# Side-chain requirements of a minibinder against UDP-2,3-diacylglucosamine hydrolase

A surface that mixes positive charge with exposed hydrophobic groups poses a chemical problem: a binder must cover the nonpolar atoms without depriving the charged ones of water or a partner. The site considered here, on UDP-2,3-diacylglucosamine hydrolase from Haemophilus influenzae, is a largely helical stretch in which arginines and glutamines lie beside a tryptophan, leucines and a cysteine.

Target sequence: MKHSYFISDLHLSETQPELTALFVDFMQNLAPQAERLYILGDLFDFWIGDDEQSALIQQVKDLIKFVSDQGVQCYFQHGNRDFLIGERFSKETGAQLLPDYQLITLYDKKILLCHGDTLCIDDEAYQQFRRRVHQKWLQRLFLCLPLKVRVIIAEKIRAKSNQDKQAKSQEIMDVNQAFTAEKVQEFGVNLLIHGHTHREAIHQQEEFTRIVLGDWRKNYASILKMDESGEFGFIKD

Starting minibinder: SFDDMTIPEQIARTRRQMRKIREIIAEVKEDLREVQEALHHADGENAKEDKEDIKFYKLGIKIMRALLKANQRLLNKVLRKQ

Computed backbone of the complex, before any changes:
Amino acid sequence: MKHSYFISDLHLSETQPELTALFVDFMQNLAPQAERLYILGDLFDFWIGDDEQSALIQQVKDLIKFVSDQGVQCYFQHGNRDFLIGERFSKETGAQLLPDYQLITLYDKKILLCHGDTLCIDDEAYQQFRRRVHQKWLQRLFLCLPLKVRVIIAEKIRAKSNQDKQAKSQEIMDVNQAFTAEKVQEFGVNLLIHGHTHREAIHQQEEFTRIVLGDWRKNYASILKMDESGEFGFIKD
Amino acid sequence: SFDDMTIPEQIARTRRQMRKIREIIAEVKEDLREVQEALHHADGENAKEDKEDIKFYKLGIKIMRALLKANQRLLNKVLRKQ
């Protein structure tokens, strides 16, 4: 039976090898059997440019390349931590880069895909930050900096973001329900899959279904499976 | 690393960096011109946003010019080692 997987918010890093072990297991034992694999952002805890080299980065790229080589169509959509993933990563892994909002047809369903951060419009500070850092000239300038400088900048941004989150309510950091409904209506779908908010759930709303991908944690990989019959659900275990 | 490169490689890399920065400055100057022209037609809230964008672009150009100066100093230092 044909099926496909959706994952996001793994936040892989050298400091959490247990998450990497979960990814290895998934990519070796489940992903090669799929028709498609969608990675909806925040695969890495942070990404500072396609020229960064580490054992972790190489391992992750090799695993995605392996799955692509088995005939799985792999897709990557940028998250708020790894939006600098670019064409070198795409070429080396075989994963196709997706825009911020992607309409797909899968198993006779029309589905809207996004990372989810753009749906959180009540978090005005984040939205302004995002607008600034998504400017192409600023990204090109950042990529001109030595890797060591980029690491320092990224660490300062991450520390500031964590500090600011401690002051924000959960409502502000969640998706705005009205804006989300408008976006779904704009694309003419009745199914939305997104991550970012980490609250794994399937929400049956009035006009559409909203599936939230969870973050990966010690001993838990949040993996959404959809099969050719149109059934979907999170893999238990 | 930079220090592990040969002198010709260091020169080429530094010149490549400077070229990239100059290209970005040219792009940002064009964007700045466009926002400055839009400000002439802006009212209320749009004018405030355009003024903030102008400040952001000008700061970016200032930083990039400082980076060019730093790269020029590096290039001069490397050239003296020939």
């Amino acid at each position: 039976m044909k099926h496909s997987y959706f994952i996001s918010d793994l936040h892989l890093s050298e400091t959490q090898p247990e998450l990497t072990a979960l990814f290895v297991d998934f990519m070796q034992n489940l992903a090669p059997q799929a028709e498609r694999l969608y990675i909806l952002g925040d695969l890495f805890d942070f990404w500072i440019g396609d020229d960064e080299q580490s054992a972790l980065i190489q391992q992750v790229k090799d695993l995605i390349k392996f799955v692509s080589d088995q005939g799985v169509q792999c897709y990557f959509q940028h998250g708020n931590r790894d939006f600098l993933i670019g064409e070198r990563f795409s070429k080396e892994t075989g994963a196709q880069l997706l825009p911020d909002y992607q309409l797909i047809t899968l198993y006779d369903k029309k589905i809207l895909l996004c990372h989810g951060d753009t749906l959180c419009i009540d978090d005005e500070a984040y939205q302004q930050f995002r607008r600034r850092v998504h400017q192409k000239w600023l990204q090109r300038l950042f990529l001109c900096l030595p890797l060591k400088v980029r690491v320092i900048i990224a660490e300062k941004i991450r520390a500031k973001s964590n500090q600011d989150k401690q002051a924000k309510s959960q409502e502000i950091m969640d998706v705005n329900q009205a804006f989300t409904a408008e976006k779904v209506q704009e694309f003419g779908v009745n199914l939305l899959i997104h991550g970012h908010t980490h609250r794994e759930a399937i929400h049956q709303q009035e006009e559409f279904t909203r599936i939230v991908l969870g973050d990966w944690r010690k001993n838990y990989a949040s993996i959404l499976k959809m099969d050719e019959s149109g059934e979907f659900g999170f893999i238990k275990d | 690393s930079f220090d592990d490169m040969t002198i010709p490689e260091q020169i080429a890399r530094t010149r490549r960096q400077m070229r990239k920065i100059r290209e970005i400055i040219a792009e940002v100057k064009e964007d700045l011109r466009e926002v400055q022209e839009a400000l002439h037609h802006a009212d209320g809230e749009n004018a405030k946003e355009d003024k903030e964008d102008i400040k952001f672009y000008k700061l970016g150009i200032k930083i990039m010019r400082a980076l060019l100066k730093a790269n020029q100093r590096l290039l001069n230092k490397v050239l003296r080692k020939q």

Nothing here is measured in a laboratory: the structures are predicted, and each effect is judged by the model's interface score. Each mutant is compared with the template, the best design up to that point. The binder has 82 residues, so all higher residue numbers belong to the target.

## 1. F56D and M64V

In binder helix 2, Phe56 rests against target Arg132 and Trp137, and Met64 against Trp137 and Leu141. The double mutant is inferior by the score and is set aside. Asp56 forms a salt bridge with Arg132 and Val64 still reaches Leu141, but neither touches Trp137, and binder Ile24 also leaves that ring. The new ion pair probably cannot repay the lost nonpolar contact, although the two mutations are not separated.

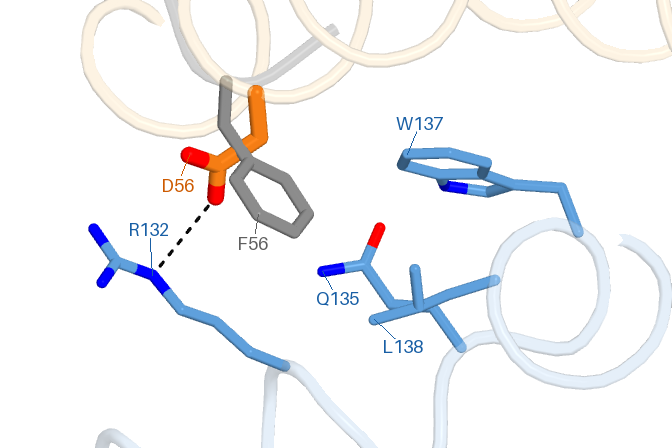
F56D near Arg132, Gln135, Trp137 and Leu138, with the old side chain gray, the new one orange and target residues blue. Each close-up shows one of several predicted models, with close polar atoms joined by dashes; only those that persist from model to model count as bonds in the text.

## 2. E23D and E49W

Binder Glu23 only grazes target Arg140, as Glu49 does Arg131. Together these mutations are predicted to destabilize the complex, and the template stands. Asp23 has no persistent partner, while Trp49 lies against Arg131 and makes a backbone hydrogen bond with it. Binder Asp53 gains a hydrogen bond to Gln135, but Ile24, Phe56 and Met64 all lose Trp137, suggesting that the binder shifts at the expense of its hydrophobic contacts.

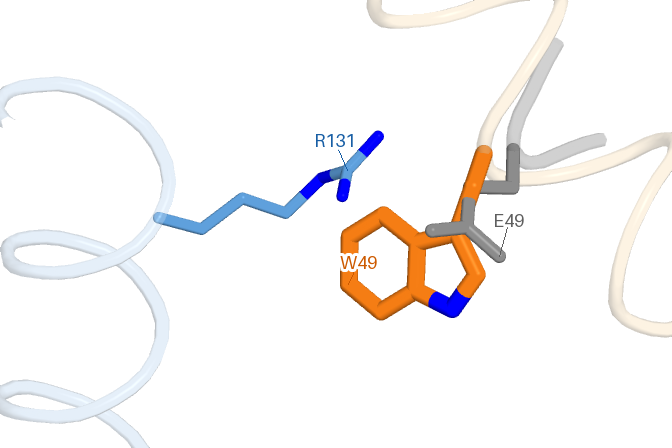
E49W beside target Arg131, with the old binder superimposed on the new pose.

## 3. F56M

This mutation replaces only the binder ring that contacts target Arg132 and Trp137. The predicted effect is neutral, and Phe56 is retained. Met56 reaches both partners, while contacts elsewhere are gained with Leu141, lost with Trp137 and exchanged at Cys144. A large nonpolar side chain thus seems sufficient here, whether or not it is aromatic.

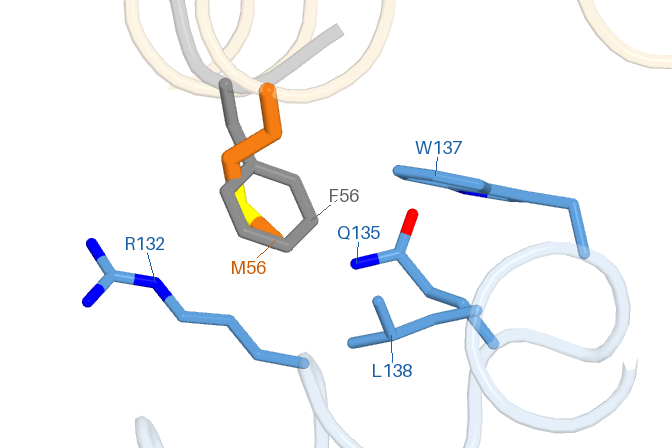
F56M among target Arg132, Gln135, Trp137 and Leu138.

## 4. K20L and Y57V

Binder Lys20 lies against target Cys144, and Tyr57 against Trp137. By the score this mutant is inferior, so neither mutation is kept. Leu20 preserves the cysteine contact, but Val57 scarcely reaches Gln135 and Trp137, and binder Asp53 loses its salt bridge to Arg131. Shortening residue 57 is the likelier cause, though a cost at position 20 cannot be excluded.

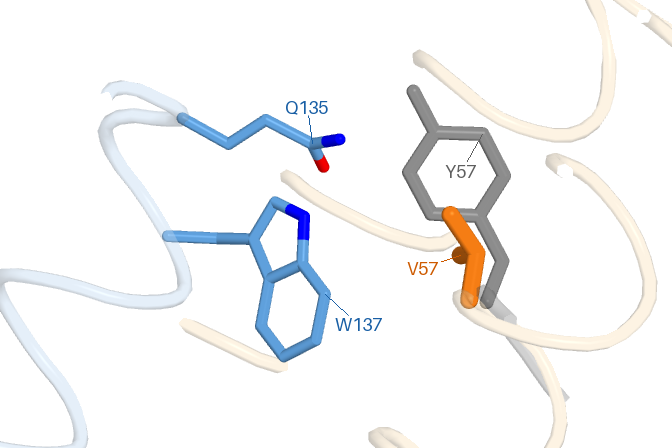
Y57V beside target Gln135 and Trp137.

## 5. E49Q and E52S

Glu49 and Glu52 of binder helix 2 make only marginal contact with target Arg131 and Arg132, respectively. The predicted effect of replacing both is positive, and this mutant becomes the template. Gln49 settles against Arg131, and Ser52 forms a hydrogen bond with Arg132. Neutral polar groups that engage the arginines apparently serve better than acids that merely lie nearby, although the gain belongs to the pair.

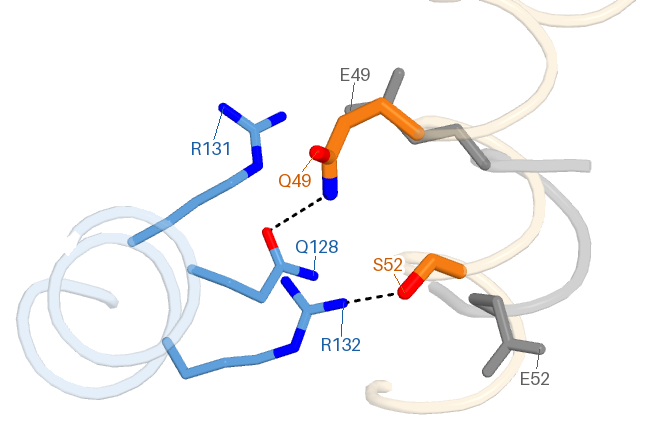
E49Q and E52S with target Gln128, Arg131 and Arg132.

## 6. D31L

Asp31, in binder helix 1, has no consistent contact with the target. Leucine here is predicted to stabilize the complex greatly and is carried forward. Leu31 only brushes Trp137, too little to explain so large an effect. Removing a carboxylate from the edge of a hydrophobic patch may lower the cost of shedding water, and leucine also favors a helix more than aspartate does.

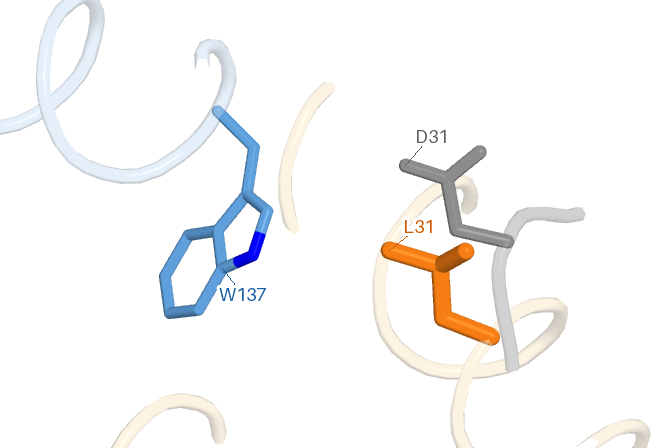
D31L beside target Trp137.

## 7. F56I and M64F

In this template, binder Phe56 contacts target Arg132 and Trp137, while Met64 contacts Leu141. The mutant is far inferior by the score and is discarded. The model cannot place it reliably on the target, so its contacts cannot be interpreted. A β-branched residue at 56, a rigid ring at 64, or both may prevent helix 2 from seating.

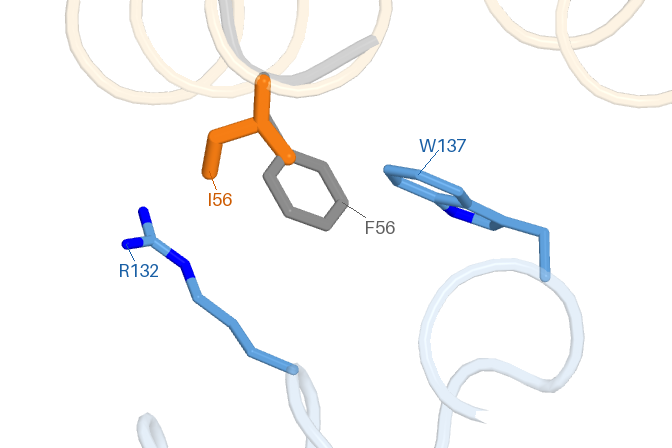
F56I with target Arg132 and Trp137, the old binder overlaid on the new pose.

## 8. Q17T

Gln17 of binder helix 1 forms a hydrogen bond with the backbone of target Cys144. The mutation has a slightly positive predicted effect and enters the template. Thr17 gives up that bond and only skims Cys144, so the contacts do not explain the gain. An exposed hydrogen bond from a flexible side chain may simply be worth little.

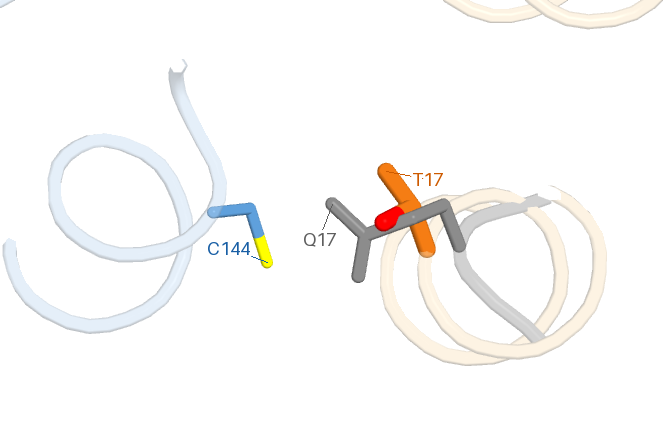
Q17T beside target Cys144.

## 9. D53E

Binder Asp53 forms salt bridges with target Arg131 and Arg132. Lengthening it by one methylene gives a mutant that is probably inferior by the score, and aspartate stays. Glu53 finds no steady partner and binder Gln49 loses Arg131, although Met64 regains Trp137. Since the charge is unchanged, the bridges appear to depend on side-chain length.

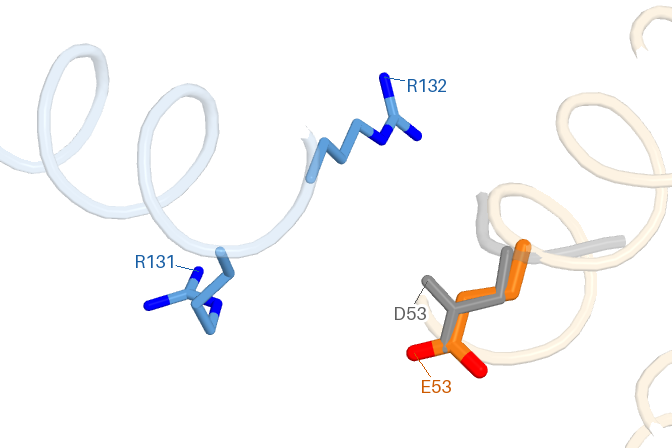
D53E with target Arg131 and Arg132.

## 10. T17V and S52Y

Binder Thr17 lightly touches target Cys144, and Ser52 is hydrogen-bonded to Arg132. The score is essentially unchanged by these mutations, as is the template. Val17 remains peripheral, while Tyr52 lies against Gln128 and Arg132. Elsewhere, binder Tyr57 gains a hydrogen bond to Gln135 and Met64 reaches Trp137. The added contacts may offset the lost serine bond.

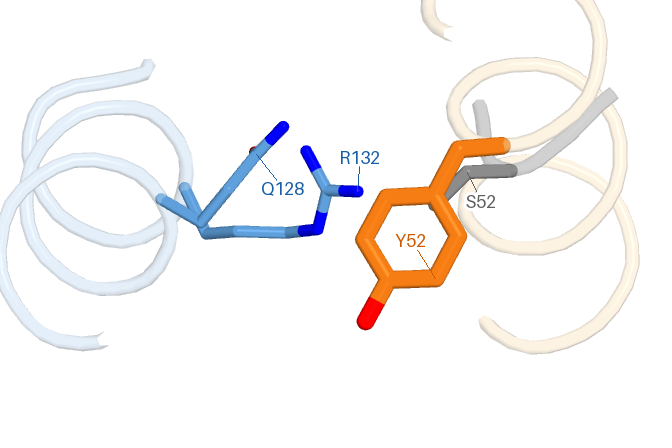
S52Y beside target Gln128 and Arg132.

## 11. T17I and K20F

Both binder positions face target Cys144, Thr17 loosely and Lys20 closely. The predicted effect is negative, and the pair is not kept. Ile17 makes no lasting contact, while Phe20 meets Arg140 and Cys144. Binder Tyr57 gains Gln135, but Ile24 loses Arg140, Asp53 its bridge to Arg132, and Leu67 its contact with Leu145. Binder Glu45 also approaches the like-charged target Glu124. The bulky ring may be displacing the binder.

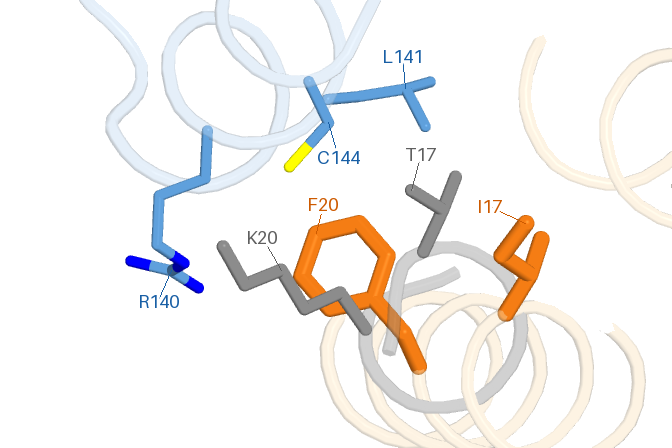
K20F and T17I with target Arg140, Leu141 and Cys144.

## 12. T17Y and G60M

Binder Thr17 sits at the fringe of target Cys144, and Gly60 at that of Trp137. This mutant is comparable to the template by the score and does not replace it. Tyr17 stays marginal. Met60 and binder Leu31 close onto Trp137 and Tyr57 bonds to Gln135, but Gln49 loses Arg131 and Leu67 loses Leu145. These gains and losses plausibly cancel.

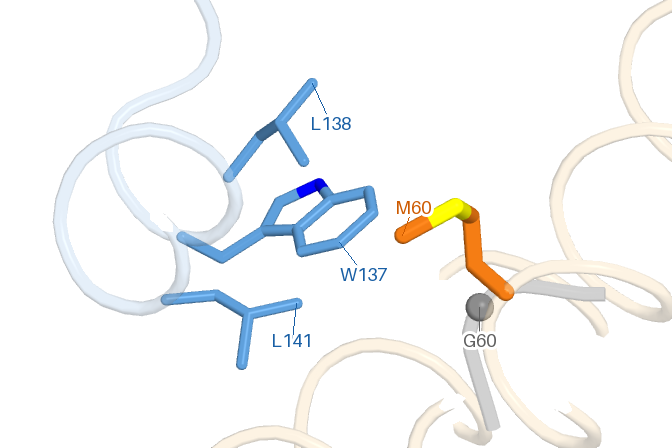
G60M among target Trp137, Leu138 and Leu141.

## 13. I63T and M64S

In binder helix 2, Ile63 has no regular partner, and Met64 rests on target Leu141. The two mutations are predicted to stabilize the complex slightly, and both join the template. Thr63 and Ser64 only graze Leu141, yet in helix 1 Thr17 and Ile21 now lie against Cys144, and Leu31 against Trp137. Less bulk on one helix may let the other settle closer.

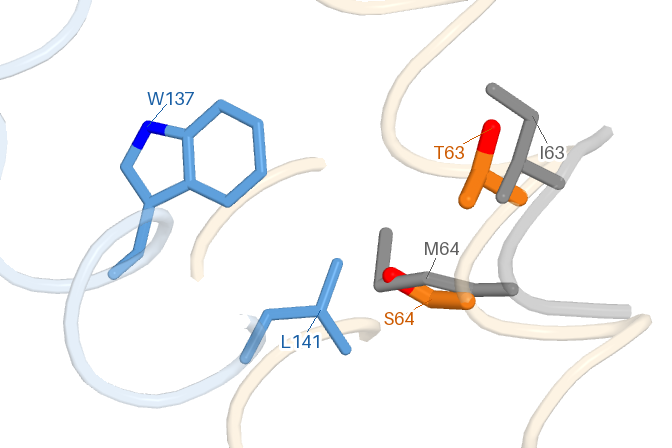
M64S and I63T beside target Trp137 and Leu141.

## 14. G60V

Binder Gly60, lacking a side chain, makes only faint contact with target Trp137. The predicted effect of valine is strongly negative, so glycine remains. Val60 and binder Glu27 now touch Trp137, but Ile24 loses it. At Arg131, Asp53 loses its salt bridge and Gln49 trades packing for a hydrogen bond. Because methionine is tolerated in mutant 12, albeit in a different background, size alone is an unlikely cause. Valine branches next to the backbone and probably cannot bend away from the indole.

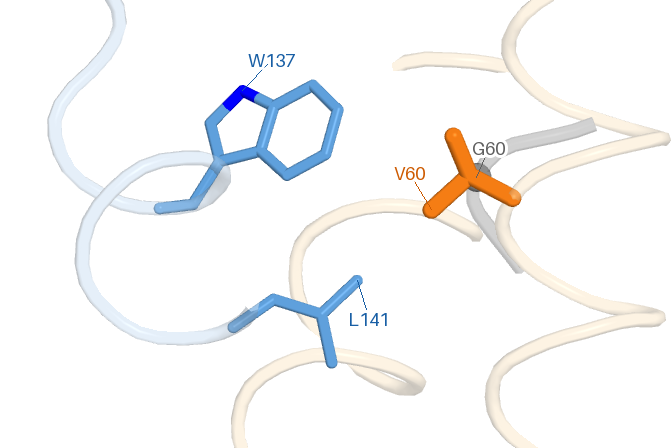
G60V beside target Trp137 and Leu141.

## 15. I24L and E27Y

Binder Ile24 contacts target Trp137, Arg140 and Leu141, while Glu27 forms a salt bridge with Arg140. The mutations are predicted to destabilize the complex and are dropped. Leu24 keeps the same partners, whereas Tyr27 abandons the bridge for Trp137. Binder Ile21 loses Cys144, and Leu31 loses Trp137. The missing ion pair is a likely cause, though the altered branching at 24 may contribute.

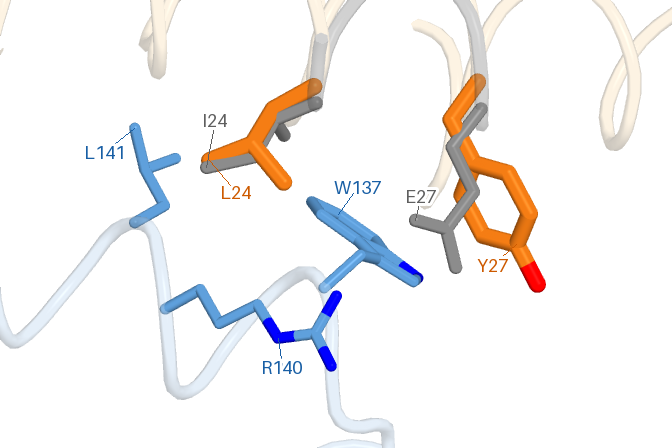
I24L and E27Y with target Trp137, Arg140 and Leu141.

## 16. D53E

In the template that now carries Thr63 and Ser64, binder Asp53 still bridges target Arg131 and Arg132. Glutamate has no appreciable predicted effect and is not adopted. Glu53 again lacks a stable partner, while binder Gln49 loses Arg131 and Leu31 loses Trp137. The contacts do not explain why these losses cost so little. Taken with mutant 9, the result suggests at most a modest preference for aspartate.

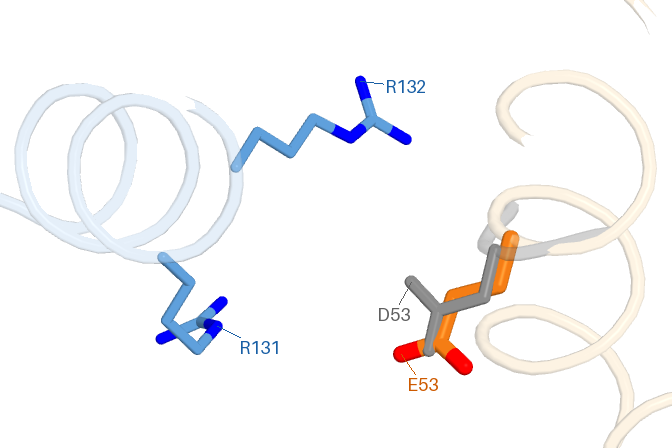
D53E beside target Arg131 and Arg132.

## The best design and the preferences of the site

The best design is mutant 13, which carries Q17T, D31L, E49Q, E52S, I63T and M64S. It is far superior to the starting minibinder by the score, and its interface is predicted with confidence.

Final sequence: SFDDMTIPEQIARTRRTMRKIREIIAEVKELLREVQEALHHADGENAKQDKSDIKFYKLGIKTSRALLKANQRLLNKVLRKQ

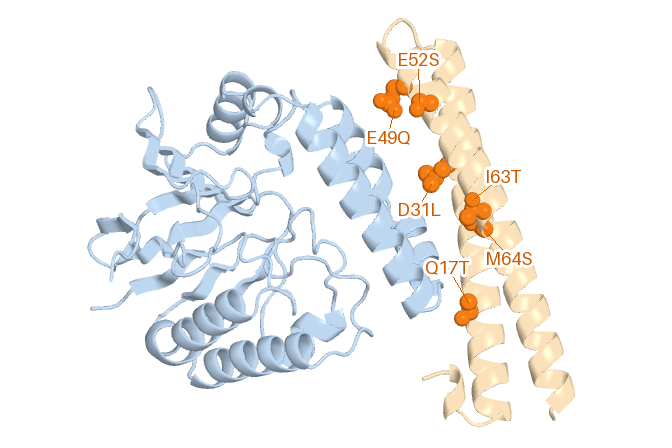
The whole final complex, with the target pale blue, the binder pale orange and side chains that differ from the start as orange spheres.

The predictions favor a hydrophobic collar around target Trp137, built from binder Ile24, Val28, Leu31, Phe56 and Tyr57. Leucine in place of aspartate at 31 gives the largest gain. Position 56 appears to need a large nonpolar side chain, either phenylalanine or methionine, and tyrosine at 57 adds a hydrogen bond to Gln135. Binder Thr17, Lys20 and Ile21 cover Cys144, and Leu67 meets Leu145.

Toward the target's arginines, the predictions favor acids where they can form salt bridges, with Glu27 facing Arg140 and, less decisively, Asp53 facing Arg131 and Arg132. At 49 and 52, neutral glutamine and serine are together preferred to glutamates. Further along helix 2, glycine suits position 60, and small polar residues at 63 and 64 are slightly favored as a pair.

The clearest single mutation to avoid is valine at 60. On the evidence of double mutants alone, the predictions also disfavor aspartate or isoleucine at 56, a short side chain at 57, loss of the acid at 27, and bulky rings at 20, 49 or 64. Several of these create a new local contact, but such a contact seems to help only when the rest of the interface stays seated.